# Nanobody mutations against a FecR C-terminal domain

The target was the Protein FecR C-terminal domain-containing protein from Williamwhitmania taraxaci.

Target sequence: MPNGSKVSFFYREAPLYEVFQEIERQYNVRIQSMGISNRTYTGFFRKGNLKETLDLVCQPMSLTYSIQGRMVTIK

Starting nanobody, numbered sequentially along the chain: DVQLVESGGGLVQPGGSLRLSCAASESIASIAVLAWYRQGPGEQRELVAVIFSDGDTGYADSVKGRFTISRDNAKNMVYLLMSNLRPEDTAVYYCNRYYGGPWGQGTQVTVSS

Here is the predicted structure of the unmutated complex.
């Protein structure tokens, strides 16, 4: 296992659309959301797996998500 | 819910060091992400550092290279080693689960010349 090569993403009051775009890039998925993309996020995630990343973003913001194939719905 | 009690704060000169401690009321071994937060005067609480159960860590840019988070699962402790402290680090520091949980009273860190 490579040491010291993990990528971490830290956000301070960043709009959710910026966070979602990074998740889309990192995991090659598409995120659909309704009316929340301008809410701000402060938190961390690391590149690991999609579920861990979504938990780290969504739970602090009281959002839920579902994954179907390469589509993620956040509400 | 696990209770997390912060300690180790105090008054320190700029450039100084402190180690904060966070004692858990029950096992932290299964808690996926633990975190230190801080809240300065008139400010919102902000995330400072996180530690995953596998030992991986993350830091806010403002503290990167100066602060080190660690956890001791056997003692049910989380630590924050703060070095090269600056006046802007003055805040009440809180330990909590990254995914939420009740807040403790925190521990005051004051960096003043």
């Amino acid at each position: 296992m490579p040491n010291g090569s993990k990528v971490s993403f830290f956000y301070r009051e960043a709009p959710l659309y910026e966070v979602f775009q990074e998740i889309e890039r990192q995991y090659n998925v598409r995120i659909q959301s309704m009316g929340i993309s301008n809410r701000t996020y402060t938190g961390f995630f690391r590149k690991g797996n999609l579920k861990e990343t979504l938990d780290l973003v969504c739970q602090p913001m009281s959002l839920t998500y579902s994954i179907q194939g390469r589509m993620v719905t956040i509400k | 819910d696990v209770q997390l009690v912060e300690s180790g704060g105090g008054l320190v000169q700029p450039g100084g060091s402190l180690r904060l401690s966070c004692a858990a009321s029950e096992s932290i071994a299964s808690i996926a992400v633990l975190a230190w937060y801080r809240q300065g005067p008139g400010e919102q609480r902000e995330l400072v550092a996180v530690i995953f159960s596998d030992g991986d860590t993350g830091y806010a840019d403002s503290v990167k290279g100066r602060f080190t988070i660690s956890r001791d699962n056997a003692k049910n402790m989380v630590y924050l080693l703060m070095s090269n402290l600056r006046p802007e680090d003055t805040a009440v520091y809180y330990c909590n689960r990254y995914y939420g949980g009740p807040w403790g009273q925190g521990t005051q860190v004051t960096v003043s010349s």

All structures and binding effects here were computed rather than measured, so they may be mistaken.

## 1. Y99T

The nanobody's Y99, in CDR3, lay against target D55, L56 and Q59. With threonine there, predicted affinity was higher, and this variant became the parent sequence.

T99 touched only target Q59, so the gain did not come from added contact. The large ring may have been an awkward fit against the target helix, but the contacts alone did not explain the result.

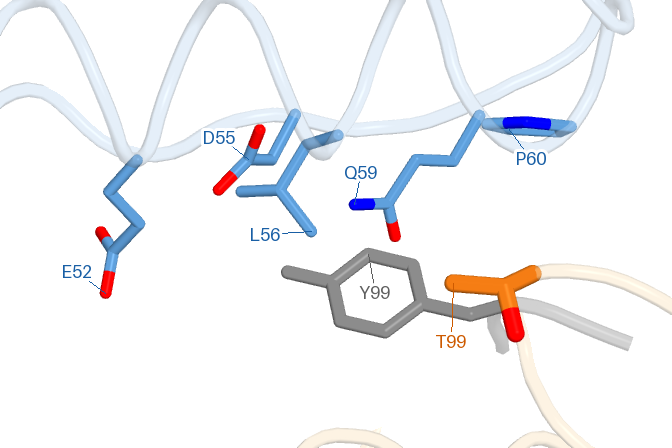
Y99T is shown beside target D55, L56 and Q59, with the old side chain in gray, the new one in orange and the target's residues in blue. In every panel, a dashed line is a polar contact in that particular model; some don't hold up in repeat predictions, and the text doesn't count them.

## 2. F52Y+G58S+Y59I

All three positions were in CDR2. F52 packed against target F44, R46 and L56, while G58 grazed target F44 and Y59 grazed target F10.

The variant scored below the parent sequence and was dropped. No reliable binding arrangement was predicted, leaving no new contacts to inspect. A hydroxyl at 52 might have been hard to accommodate in largely nonpolar surroundings, though either of the other mutations could have been responsible.

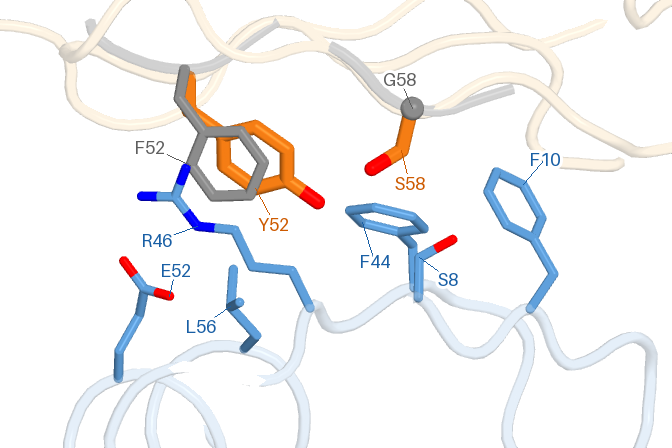
F52Y+G58S is overlaid on the parent pose near target F10, F44, R46 and L56.

## 3. F52E+Y98L

Along with F52, this changed Y98 in CDR3. That tyrosine hydrogen-bonded to target Y41 and to the backbone of target F44 and L56, and it packed against target G43, L56 and P60.

Predicted affinity was far lower, and the complex could not be modelled with confidence. Glutamate put a charge where a hydrophobic ring had been, and leucine had no side-chain group for hydrogen bonding. Both plausibly hurt.

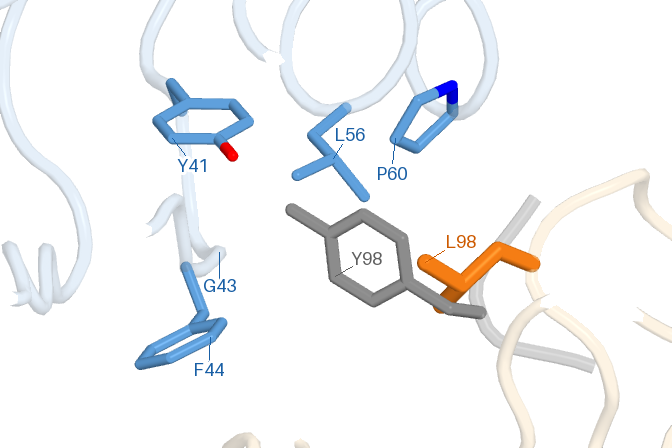
Y98L is overlaid on the parent pose among target Y41, G43, F44, L56 and P60.

## 4. D54W+G58P+Y98M

In CDR2, D54 formed a salt bridge with target R46 and G58 brushed target F44. Y98 bridged target strand residues and the helix carrying L56 and P60.

This combination scored far below the parent sequence, with no dependable pose. Tryptophan removed a negative charge, proline restricted a flexible backbone position, and methionine lacked tyrosine's ring and hydroxyl. Their effects could not be separated.

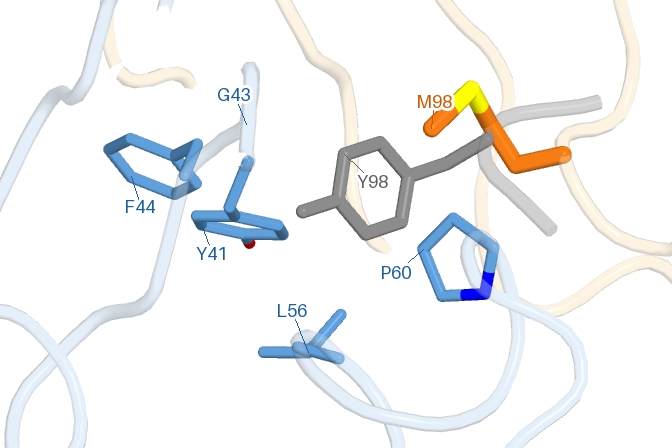
Y98M is overlaid on the parent pose beside target Y41, F44, L56 and P60.

## 5. F52S+Y98F+T99V

F52 sat on target F44, R46 and L56, Y98 made its hydrogen bonds around target Y41, and T99 rested on target Q59.

The result was a far lower predicted affinity and an uncertain placement of the nanobody. Phenylalanine kept the ring at 98 but lost the hydroxyl, which suggested that a ring alone might not suffice. However, serine also stripped most of the nonpolar surface from 52, and valine removed another hydroxyl at 99.

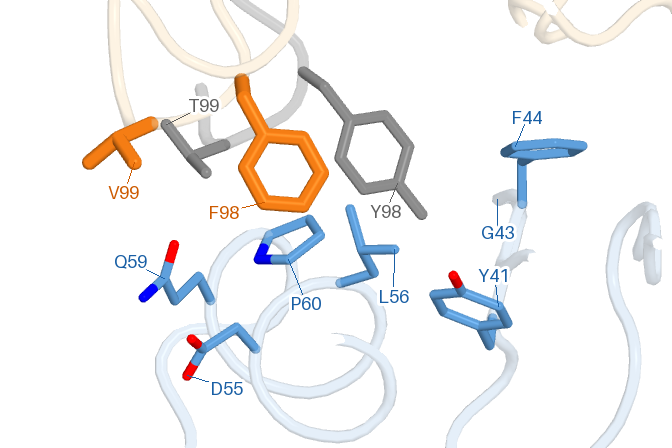
Y98F+T99V is overlaid on the parent pose near target Y41, F44, L56, Q59 and P60.

## 6. D54E+D56E+Y98F

The CDR2 aspartates D54 and D56 both paired with target R46, and D56 also paired with target K6. Y98 was hydrogen-bonded to target Y41, F44 and L56.

Although each swap was chemically conservative, the variant scored far below the parent sequence and yielded no trustworthy complex. The glutamates kept their charge but reached farther, possibly spoiling the salt-bridge geometry. The missing hydroxyl at 98 was again a suspect, though it was never tested alone.

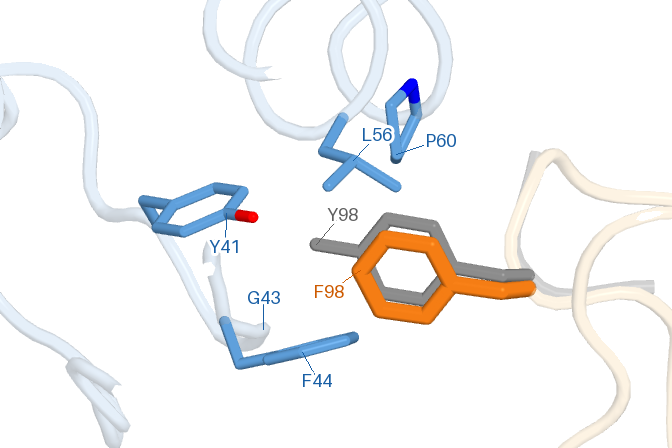
Y98F is shown with target Y41, G43, F44, L56 and P60.

## 7. A32Y+S53I+T57S

A32 in CDR1, and S53 and T57 in CDR2, had no steady contact with the target. The variant scored above the parent sequence, and all three mutations were carried forward.

Y32 now packed against and hydrogen-bonded to E52 in the target helix, while I53 and S57 made no lasting contact. Tyrosine's length and hydroxyl suited reaching a carboxylate, making it the likeliest contributor, although it was not isolated.

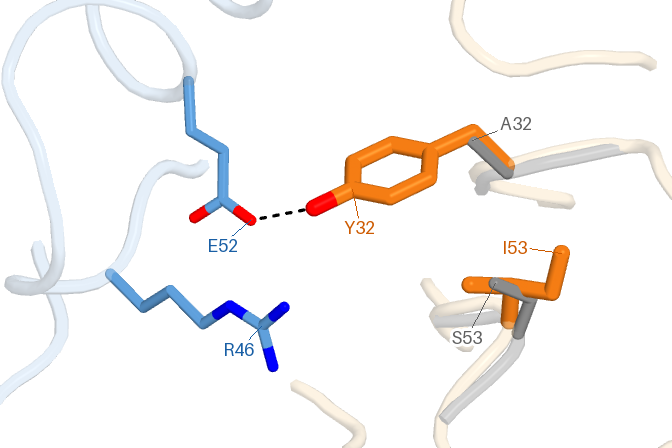
A32Y+S53I is shown near target R46 and E52.

## 8. D56H+Y59K+Y98I

The nanobody's D56 formed a salt bridge with target R46, its Y59 lightly touched target F10 and F44, and its Y98 held the contacts between target Y41 and P60.

Predicted affinity came out far lower, and the nanobody shifted on the target. H56 only grazed target R46, K59 remained marginal, and I98 lay on target D55 and L56 without the tyrosine's hydrogen bonds. The nanobody's Y32 lost target E52, and its framework E46 lost a salt bridge to target R12. New framework packing on target T42, L56 and P60 apparently did not compensate.

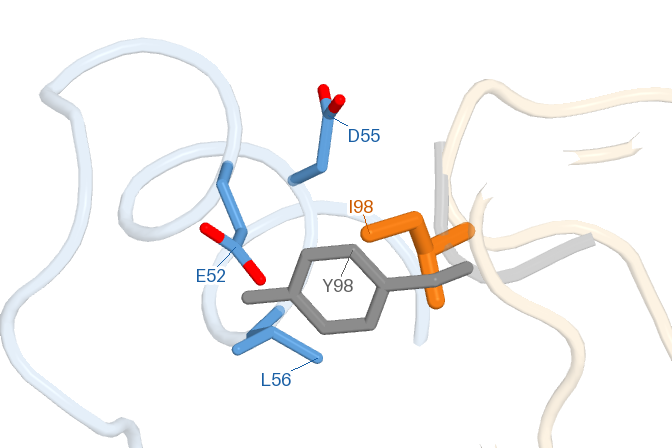
Y98I is shown near target E52, D55 and L56, with the parent overlaid on the variant's pose.

## 9. F52Q+D56N

Both CDR2 residues met target R46: F52 by packing, which extended to target L56, and D56 through a salt bridge.

The pair scored far below the parent sequence, and no convincing pose emerged. Arginine offers a positive tip and a stalk that nonpolar groups can lie against. Two neutral amides probably served neither feature well.

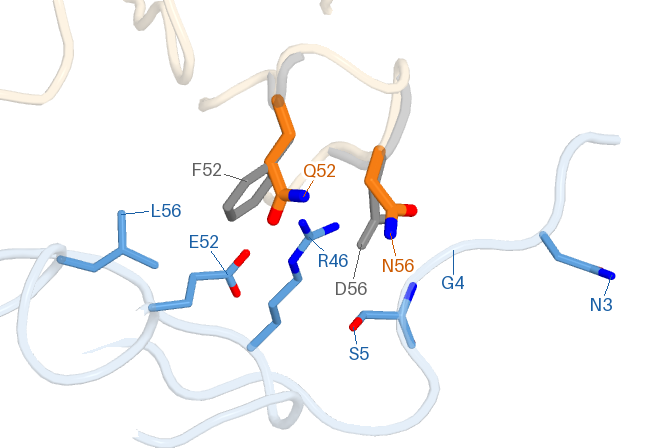
F52Q+D56N is overlaid on the parent pose near target S5, R46 and L56.

## 10. Y98I

This variant changed only Y98, with its hydrogen bonds to target Y41, F44 and L56 and its packing on target G43, L56 and P60. Predicted affinity was lower.

I98 settled against target E52, D55 and L56, and the pose moved. The nanobody's Y37 picked up target Q59 and P60, but its Y32 lost target E52 and its E46 lost the salt bridge to target R12. That one mutation disturbed such distant contacts suggested that Y98 positioned the whole nanobody. The penalty was smaller than in variant 8, so the CDR2 mutations there had probably added to it.

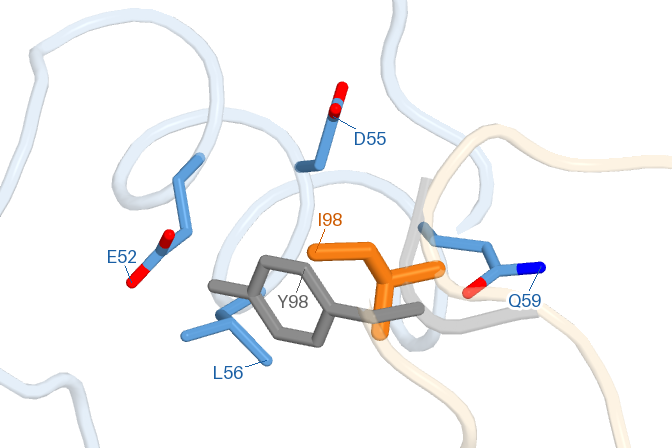
Y98I is shown beside target E52, D55, L56 and Q59, with the parent overlaid on the variant's pose.

## 11. A29S+Y32K+T99Y

In CDR1, A29 had no steady target contact and Y32 was hydrogen-bonded to target E52. T99 touched target Q59.

The variant scored about level with the parent sequence, which was retained. K32 formed no stable pairing with target E52 despite its opposite charge, S29 made no contact, and Y99 regained target D55, L56 and Q59. Since both Y32 and T99 had arrived in improved variants, the contacts did not explain the tie. Neither residue appeared indispensable.

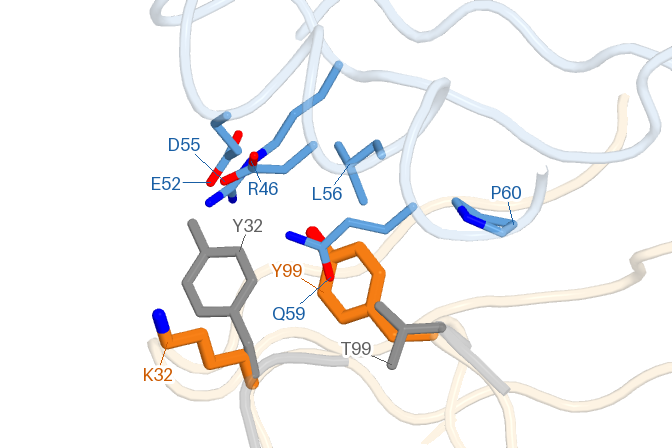
Y32K+T99Y is shown with target E52, D55, L56 and Q59.

## 12. S30T+L34M+G101D

S30 and L34 in CDR1, and G101 in CDR3, all lacked steady target contacts. Predicted affinity was essentially unchanged, so the parent sequence stayed.

The replacements did not engage the target either. Elsewhere, the backbone of nanobody R97 and Y98 gained hydrogen bonds to target Q59, and nanobody E46 packed on target R12, without a net benefit.

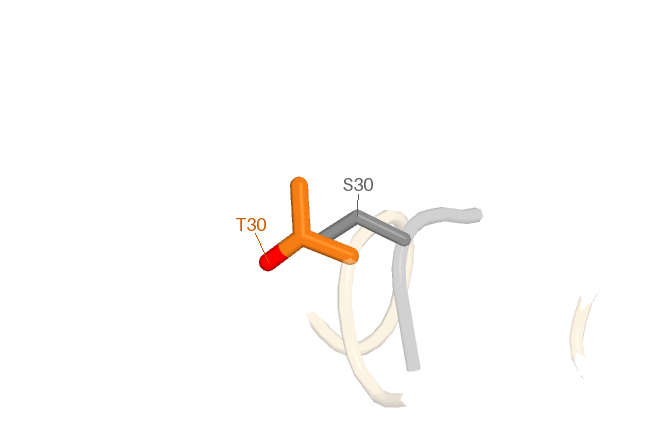
S30T is shown with no target residue close enough to be drawn.

## 13. F52Q

Here the only change was to F52, which packed on target R46 and L56. Its predicted affinity was far lower than that of the parent sequence, and the model found no secure pose.

This mutation alone was therefore enough to produce an outcome like that of variant 9. A polar amide was probably a poor substitute for hydrophobic packing here.

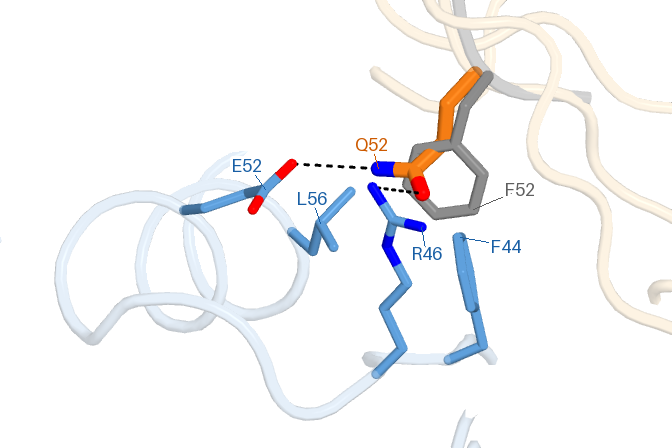
F52Q is overlaid on the parent pose among target F44, R46, E52 and L56.

## 14. D54A+D56N+T99R

D54 and D56 each formed a salt bridge with target R46, and T99 lay against target Q59.

The variant scored far below the parent sequence, and its binding mode was unresolved. Removing both negative charges beside target R46 was a likely cause, though a bulky, positive arginine at 99 may also have contributed.

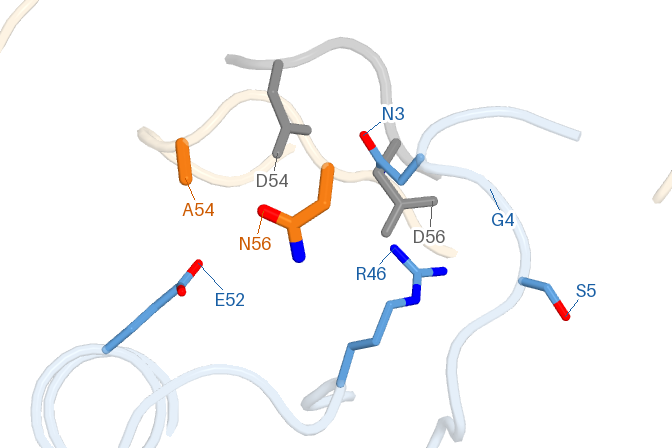
D54A+D56N is overlaid on the parent pose near target N3, S5 and R46.

## 15. A29S+G100P+G101D

Neither A29 in CDR1 nor the two CDR3 glycines touched the target consistently. Predicted affinity was higher with these mutations, and the variant became the new parent sequence.

P100 packed on target P60, while S29 and D101 made no steady contact. The nanobody's V33 and Y98 gained packing on target F44, and its E46 on target R12. Proline may have both added nonpolar contact and stiffened the loop carrying Y98. A29S and G101D had each appeared in a neutral variant, which pointed toward G100P without proving it.

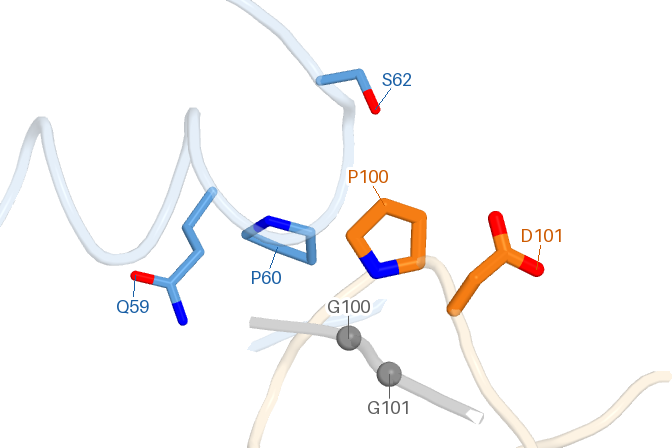
G100P+G101D is shown near target Q59, P60 and S62.

## 16. L34M+F52L

L34 in CDR1 had no steady target contact, while F52 packed on target F44, R46 and L56. This variant scored above the parent sequence and replaced it.

L52 kept target F44 and R46 but gave up L56, and M34 still did not engage the target. The nanobody's D56 gained a hydrogen bond to the backbone of target K6. Position 52 thus seemed to need hydrophobic bulk more than an aromatic ring. The smaller leucine may have let CDR2 settle better, although a contribution from M34 could not be excluded.

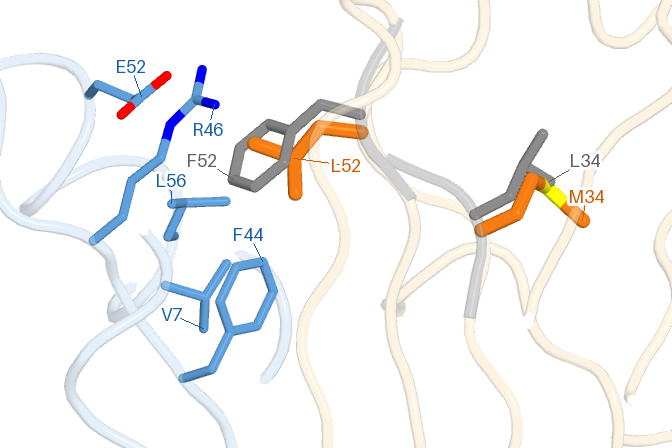
L34M+F52L is shown near target V7, F44, R46 and L56.

## 17. Y98V

Y98 now packed on target G43, F44, L56 and P60. It hydrogen-bonded to target Y41 and the backbone of target F44 and L56, and its own backbone bonded to target Q59.

With valine, predicted affinity was far lower and no credible pose remained, so the parent sequence was kept. The short, nonpolar side chain presumably could neither span the site nor replace the hydrogen bonds.

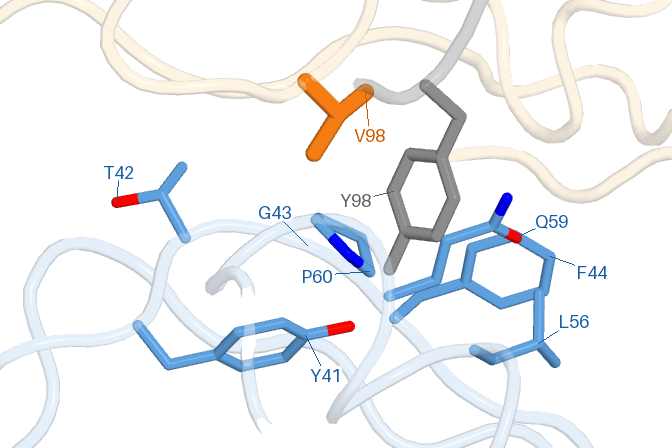
Y98V is overlaid on the parent pose among target Y41, F44, L56, Q59 and P60.

## The best design and what the target wants

Variant 16 was the best overall, with a confidently modelled interface and a far higher predicted affinity than the starting nanobody. It carried A29S+A32Y+L34M+F52L+S53I+T57S+Y99T+G100P+G101D.

Final sequence: DVQLVESGGGLVQPGGSLRLSCAASESISSIYVMAWYRQGPGEQRELVAVILIDGDSGYADSVKGRFTISRDNAKNMVYLLMSNLRPEDTAVYYCNRYTPDPWGQGTQVTVSS

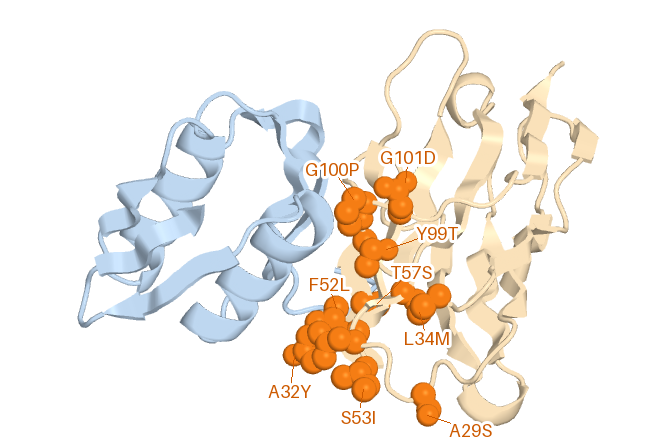
The whole final complex is shown with the target in pale blue, the nanobody in pale orange and the side chains that differ from the start as orange spheres.

The predictions most clearly favored tyrosine at nanobody position 98, where it combined packing and hydrogen bonding between target Y41, F44, L56 and P60. They also favored a hydrophobic residue at 52, leucine or phenylalanine, against target F44 and R46. Aspartates at 54 and 56 suited target R46, although they were only ever changed alongside other positions.

Around that core, the nanobody's V33, L47, V50 and A60 covered a nonpolar patch formed by target V7, F10 and F44, and its E43 and E46 paired with target R12. These positions were never varied. More tentatively, the predictions favored tyrosine at 32 for target E52, threonine at 99 for target Q59, and proline at 100 for target P60.

The changes to avoid, by these predictions, were replacing the nanobody's Y98, putting a polar or charged side chain at 52, and probably neutralizing or lengthening the two CDR2 aspartates facing target R46.